The target was a bacterial antibiotic biosynthesis monooxygenase.

Target sequence: MIVRISEIEVYPEYLEEYLKFAVEVAEDSVQKESGVVSIYPMMLISDNHQIRILEIYENQEAYKNHIASKHFQKYKQGTLHMVKSLNLVDTYQLSEENFKRIFKKSKSIK

Starting binder: QRQRQRQRQRQRQRRNQRILAKYKKEIERMIRRVKSSPGASYDSLQEEIIKLTDEVAKLHNFDDEDYEWFMTETFKIANQ

This is the structural model for those sequences.
Amino acid sequence: MIVRISEIEVYPEYLEEYLKFAVEVAEDSVQKESGVVSIYPMMLISDNHQIRILEIYENQEAYKNHIASKHFQKYKQGTLHMVKSLNLVDTYQLSEENFKRIFKKSKSIK
Amino acid sequence: QRQRQRQRQRQRQRRNQRILAKYKKEIERMIRRVKSSPGASYDSLQEEIIKLTDEVAKLHNFDDEDYEWFMTETFKIANQ
Repeated sequence: MIVRISEIEVYPEYLEEYLKFAVEVAEDSVQKESGVVSIYPMMLISDNHQIRILEIYENQEAYKNHIASKHFQKYKQGTLHMVKSLNLVDTYQLSEENFKRIFKKSKSIK
Repeated sequence: QRQRQRQRQRQRQRRNQRILAKYKKEIERMIRRVKSSPGASYDSLQEEIIKLTDEVAKLHNFDDEDYEWFMTETFKIANQ
């Protein structure tokens, strides 16, 4: 399992437009890719140009397929000029059992 | 720490541009081969781009940021 936080700084003039891309790719990824457990974009309260995305993939293959997807490439190519900086922060999950009990993919509820 | 991060980003960008240039003709040949094949689809292009990016990433010890960047540049070439 890959658990990651993307740290993204967005140029001020692109913030509103970037947020639309970020929400779209997050929804498309979770709905279209069974290997994407979470793509959850967030914004710092103290600095609204600082985006954090909680990314959770089942494995490396799921991550690679996600990067190659149409919806990711639409997001990435469409936002390249909006992003001042990107930093991928790798993490370790604290407990596999804890994760299984708190994270649920809502595939059956719509 | 931000100053060192910006210096590393610029160095990474220069290195990756040189690597992309090294593989550009191979990328273009692969794209032409896939697009001219019977049954060409996004899935067949995606499969070949993943394969090529994996090979390059292994040879040049890419981290995930390098991997994302190189794959994105390859898709950009494919869309031209």

All structures and binding effects described here were computed, and would need experiments to confirm them.

## Aspartate 54

The first variant changed the binder's aspartate 54, a second-helix residue salt-bridged to target Lys64, to glutamate. The replacement seemed to leave predicted affinity intact, and the starting design remained the baseline. Glu54 kept the bridge and also lay against Lys64, suggesting that either acid could reach this partner.

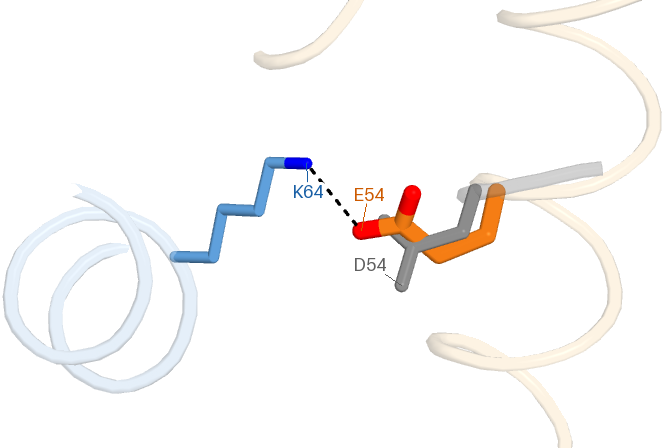
Aspartate 54 to glutamate beside target Lys64, with the old side chain gray, the new one orange and the target blue. In every panel, a dashed line is a polar contact in that particular model; the text follows the consensus of the predictions, so the two can differ.

## Glutamine 46

Binder glutamine 46, which rested on target Ala68 and hydrogen-bonded to its backbone, was changed to alanine. The bottom line was improved predicted binding, and this variant became the baseline. Ala46 only grazed Ala68, so the contacts did not explain the gain; perhaps a small side chain let the second helix settle more comfortably.

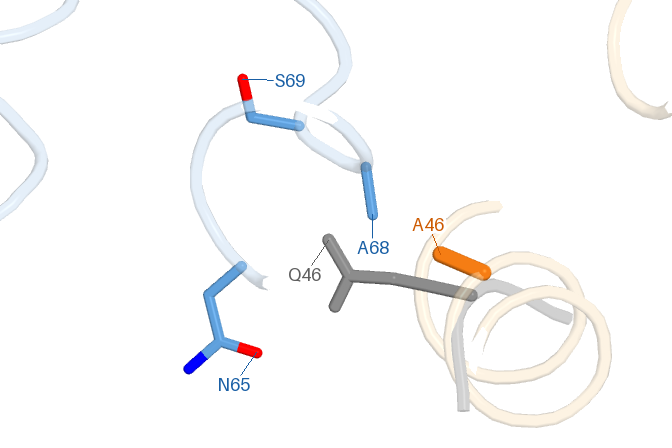
Glutamine 46 to alanine, with target Asn65, Ala68 and Ser69.

## Lysine 76

In the binder's third helix, lysine 76, lying against target Gln77 and Leu80, was changed to methionine. With this replacement included, the binder was predicted to outbind the baseline, and it was carried forward. Met76 touched the same residues, probably suiting the leucine better because it offered similar reach without a charge needing solvation.

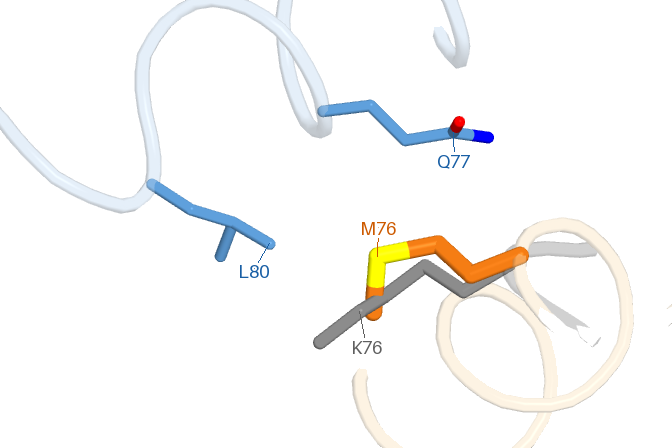
Lysine 76 to methionine, with target Gln77 and Leu80.

## Positions 47, 58, 65 and 71

This variant combined glutamate 47 to alanine, lysine 58 to proline, glutamate 65 to glutamine and methionine 71 to valine. The first two had no lasting target contact; Glu65 touched target Leu88, and Met71 touched target Ile67 and Ala68. The set seemed to enhance predicted affinity and became the baseline.

Gln65 lay against target strand residues Leu86 and Leu88 and hydrogen-bonded to their backbone, plausibly because an amide can donate as well as accept. Val71 retained only Ile67, while Ala47 and Pro58 stayed out of contact. Elsewhere, packing against target Lys64 and Lys76 decreased, and binder Arg6 approached the like-charged target Lys84. No single replacement could be credited.

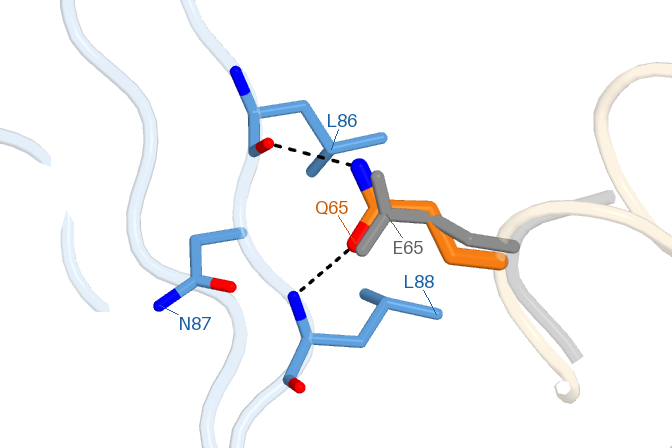
Glutamate 65 to glutamine, with target Leu86, Asn87 and Leu88.

## Positions 29, 40, 44 and 79

The binder next received arginine 29 to alanine, alanine 40 to proline, serine 44 to alanine and asparagine 79 to glutamine. Only Asn79 had a steady partner, hydrogen-bonding to target Gln77. On balance, predicted binding was unaffected, and the baseline stood. Gln79 preserved that bond, and the other positions still did not engage the target.

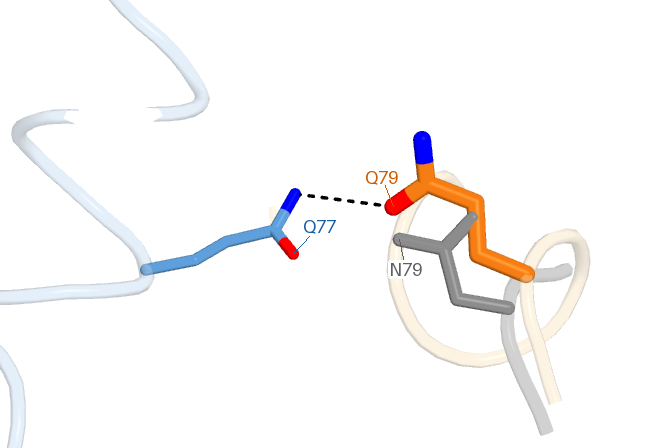
Asparagine 79 to glutamine, with target Gln77.

## Valine 71 to histidine

Binder valine 71, seated against target Ile67, was changed to histidine. As long as histidine was present, the binder was expected to fall far short of the baseline, and it was not kept. No reliable bound arrangement emerged. A rigid, polar ring probably fitted poorly against this nonpolar patch.

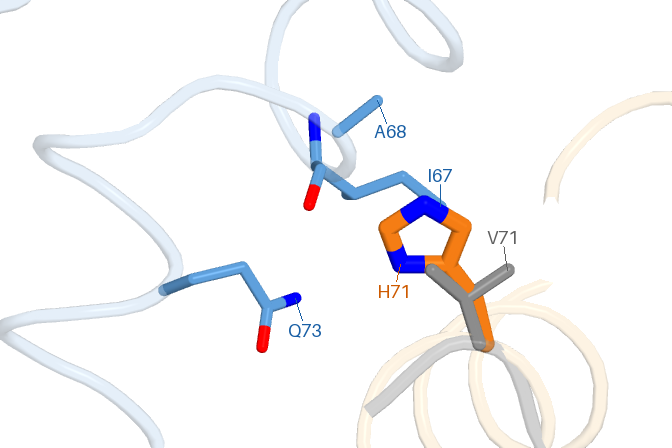
Valine 71 to histidine, overlaid on the baseline pose, with target Ile67, Ala68 and Gln73.

## Positions 6, 54, 64 and 75

This variant joined arginine 6 to tryptophan, aspartate 54 to glutamate, aspartate 64 to asparagine and phenylalanine 75 to tyrosine. Arg6, Asp54 and Asp64 had formed salt bridges with target Glu9, Lys64 and Arg4, respectively, while Phe75 covered target Ala68 and Gln73. The combination seemed to diminish predicted affinity sharply and was set aside.

Trp6 had no steady partner, Asn64 lost the Arg4 bridge, and Tyr75 left Ala68. Binder Tyr42 also lost its hydrogen bonds to the target backbone, and new salt bridges elsewhere apparently did not compensate. Glu54 had been neutral alone, so suspicion fell on the other replacements, whose effects could not be separated.

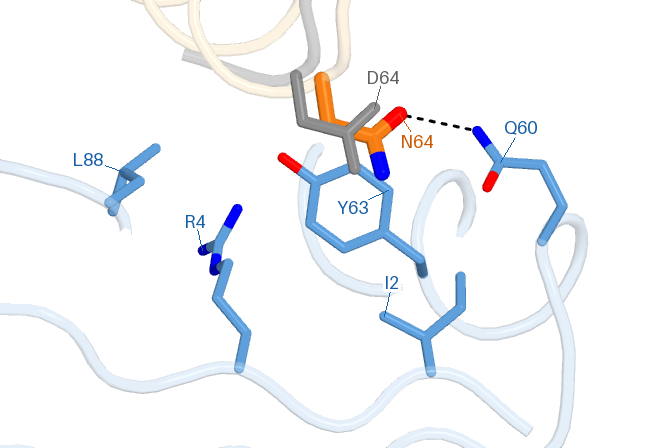
Aspartate 64 to asparagine, with target residues including Arg4, Gln60 and Tyr63.

## Glutamine 65

Binder glutamine 65, hydrogen-bonded to the backbone of target Leu86 and Leu88, was changed to aspartate. The upshot was poorer predicted binding, so glutamine stayed. Asp65 merely touched Leu88. Shorter and unable to donate a hydrogen bond, it was probably a poor partner for the strand backbone.

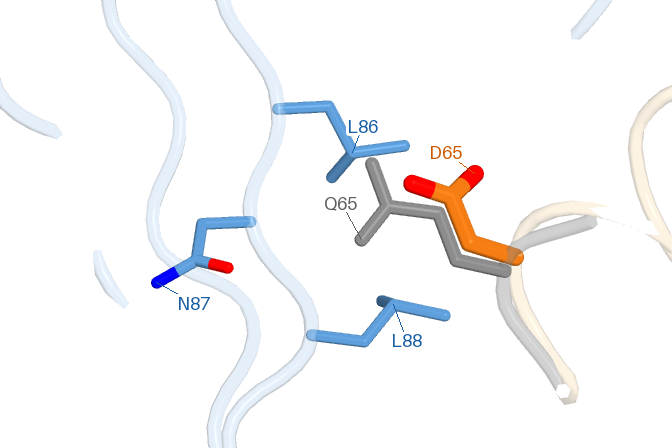
Glutamine 65 to aspartate, with target Leu86, Asn87 and Leu88.

## Valine 71 to lysine

Binder valine 71, the neighbour of target Ile67, was this time changed to lysine. With lysine included, the binder was predicted to underperform the baseline severely, and valine remained. The complex could not be modelled with confidence. Because the similarly long methionine had been accommodated, burial of a charge was a likelier cause than length.

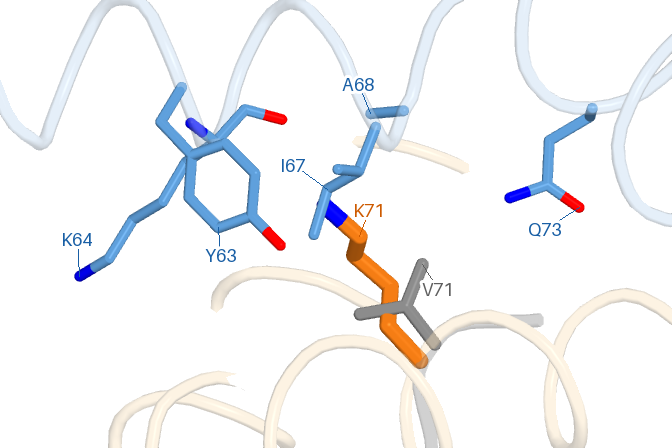
Valine 71 to lysine, overlaid on the baseline pose, with target residues including Lys64, Ile67 and Ala68.

## Positions 24, 59, 60 and 79

Lysine 24 to leucine, leucine 59 to glutamate and histidine 60 to tyrosine accompanied asparagine 79 to glutamine. Among these binder residues, only Asn79 consistently reached the target, at Gln77. The replacements seemed to leave computed affinity intact and were not adopted. Gln79 again held the hydrogen bond, and the others gained no partners, which probably explained the indifference.

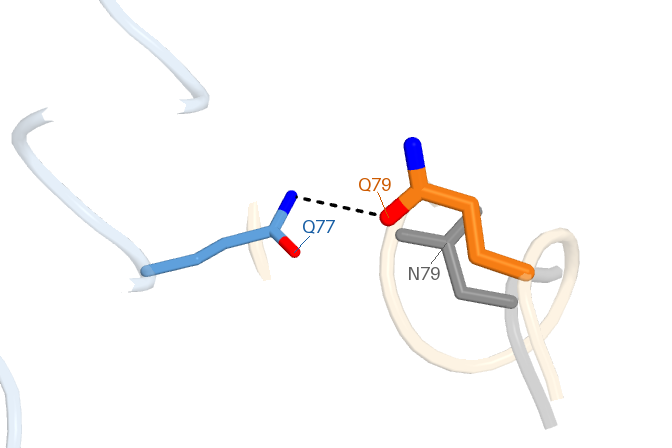
Asparagine 79 to glutamine, beside target Gln77.

## Phenylalanine 75

Binder phenylalanine 75, spanning target Ala68 and Gln73, was changed to valine. The net result was poorer predicted binding, and phenylalanine was retained. Val75 reached only Gln73. Neighbours gained some packing, but binder Tyr42, Asp64 and Gln65 lost hydrogen bonding, suggesting that the ring helped seat the wider interface.

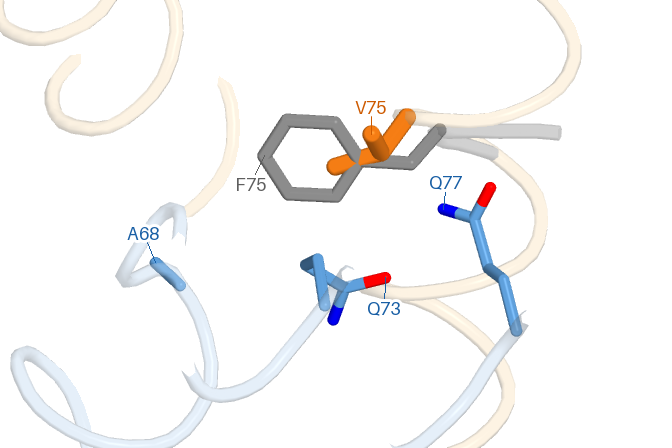
Phenylalanine 75 to valine, with target Ala68, Gln73 and Gln77.

## Positions 46, 54, 71 and 72

This variant combined alanine 46 to valine, aspartate 54 to asparagine, valine 71 to arginine and threonine 72 to asparagine. On the target, the old residues had respectively grazed Ala68, paired with Lys64, touched Ile67 and hydrogen-bonded to Gln73. While it carried this set, the binder was expected to trail far behind the baseline, which stood. Its placement was too uncertain to assign contacts. Arg71 fitted the earlier intolerance of polar residues there, although the other replacements may have contributed.

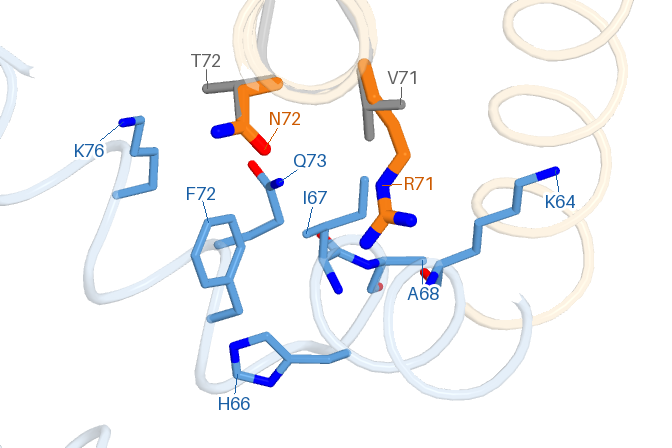
Threonine 72 to asparagine and valine 71 to arginine, overlaid on the baseline pose, with target residues including Ile67, Gln73 and Lys76.

## Threonine 72

Binder threonine 72, which hydrogen-bonded to target Gln73 and leaned on target Lys76, was changed to lysine. This seemed to diminish predicted affinity and was not kept. Lys72 lay along target Lys76 and Gln77 without the Gln73 bond, and binder Asp64, Gln65 and Asn79 also lost hydrogen bonding. A long cation beside another lysine may have unsettled the helix's position.

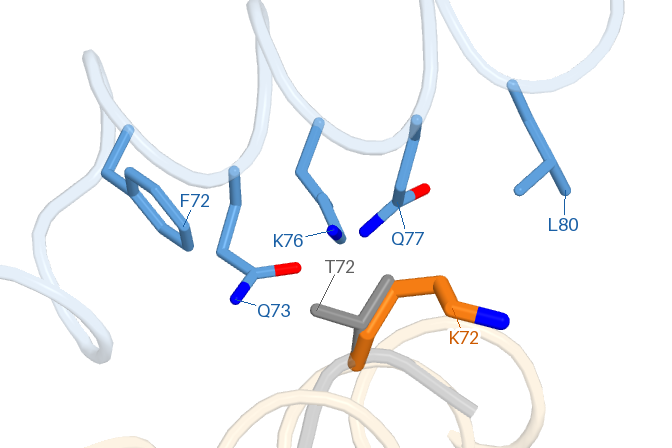
Threonine 72 to lysine, with target residues including Gln73, Lys76 and Gln77.

## Glutamate 68

Binder glutamate 68 was changed to tryptophan. On the target, it had hydrogen-bonded to Tyr63, formed a salt bridge with Lys76 and touched Ile67 and Phe72. The bottom line was poorer predicted binding, so glutamate stayed.

Trp68 spread over target Ile67, Phe72, Lys76, Leu80 and Leu86 but gave up the polar interactions, while binder Gln65 lost its backbone bonds and Asp64 its bond to target Gln60. Broader nonpolar contact apparently could not repay those losses.

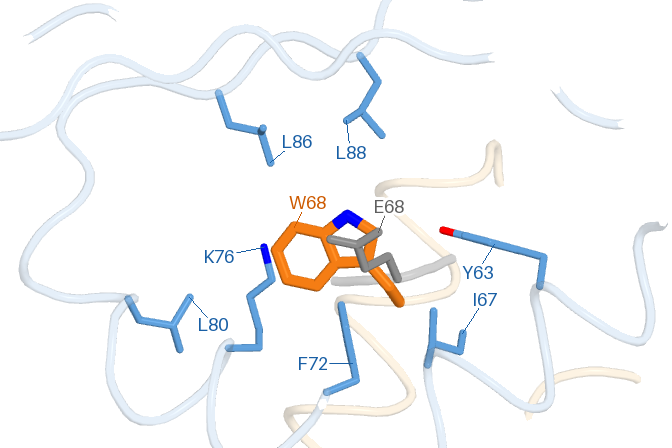
Glutamate 68 to tryptophan, with target residues including Tyr63, Phe72, Lys76 and Leu86.

## Arginine 6

In the binder's first helix, arginine 6, bridged to target Glu9 but close to target Lys84, was changed to histidine. With histidine included, the binder was predicted to track the baseline closely, and arginine remained. His6 hydrogen-bonded to Glu9; relief of repulsion from Lys84 may have offset the lost bridge.

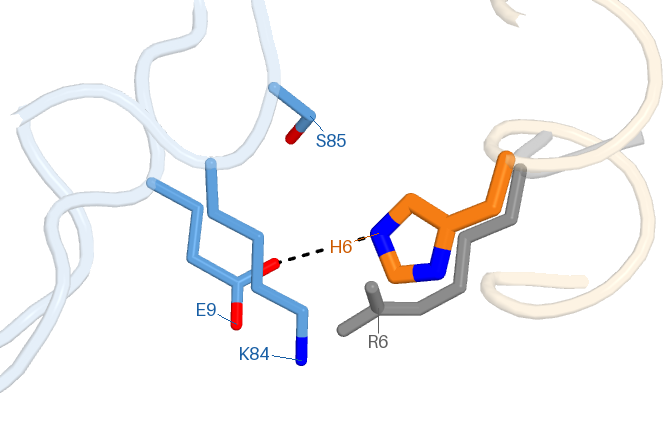
Arginine 6 to histidine, with target Glu9, Lys84 and Ser85.

## Asparagine 79

Binder asparagine 79, hydrogen-bonded to target Gln77, was changed to aspartate. The replacement seemed to leave predicted affinity intact and was not adopted. Asp79 only brushed Gln77, implying that the bond mattered little, although binder Ile50 also gained contact with target Lys64.

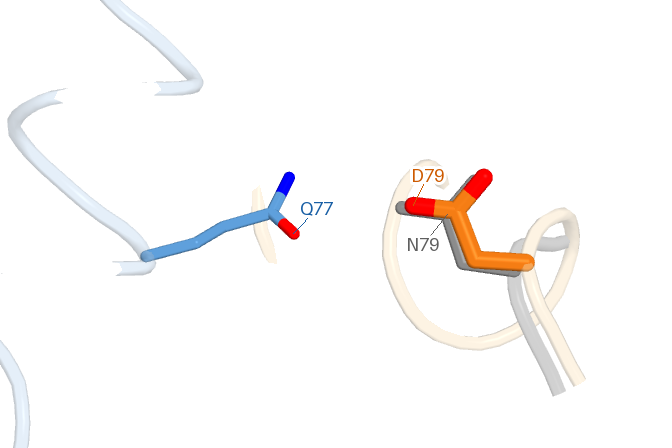
Asparagine 79 to aspartate, with target Gln77.

## The resulting binder

The best design was the fourth variant, with a confidently modelled interface and far better predicted binding than the start. It carried Ala46, Ala47, Pro58, Gln65, Val71 and Met76.

Final sequence: QRQRQRQRQRQRQRRNQRILAKYKKEIERMIRRVKSSPGASYDSLAAEIIKLTDEVAPLHNFDDQDYEWFVTETFMIANQ

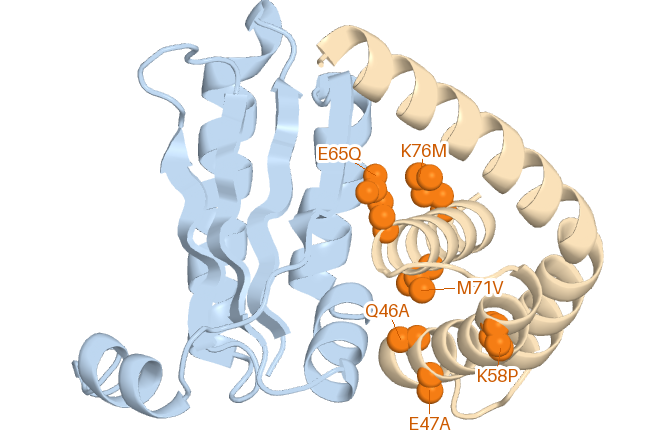
The final complex, with the target pale blue, the binder pale orange and side chains differing from the start as orange spheres.

The predictions favored an interface carried mainly by the binder's third helix. Its nonpolar face placed valine at 71 against target Ile67, phenylalanine at 75 across target Ala68 and Gln73, and methionine at 76 beside target Leu80. Around these, they favored glutamine at 65 for the target's strand backbone, glutamate at 68 for target Tyr63 and Lys76, and threonine at 72 for target Gln73. On the second helix, alanine was preferred to glutamine at 46, and either acid served at 54. Binder Tyr42 and Asp64 appeared worth preserving, though neither was tested alone, whereas positions 6 and 79 allowed some latitude.

Above all, the predictions argued against polar or charged residues at 71. They also disfavored shrinking 75, placing a short acid at 65, and trading the hydrogen bonds at 68 or 72 for bulk.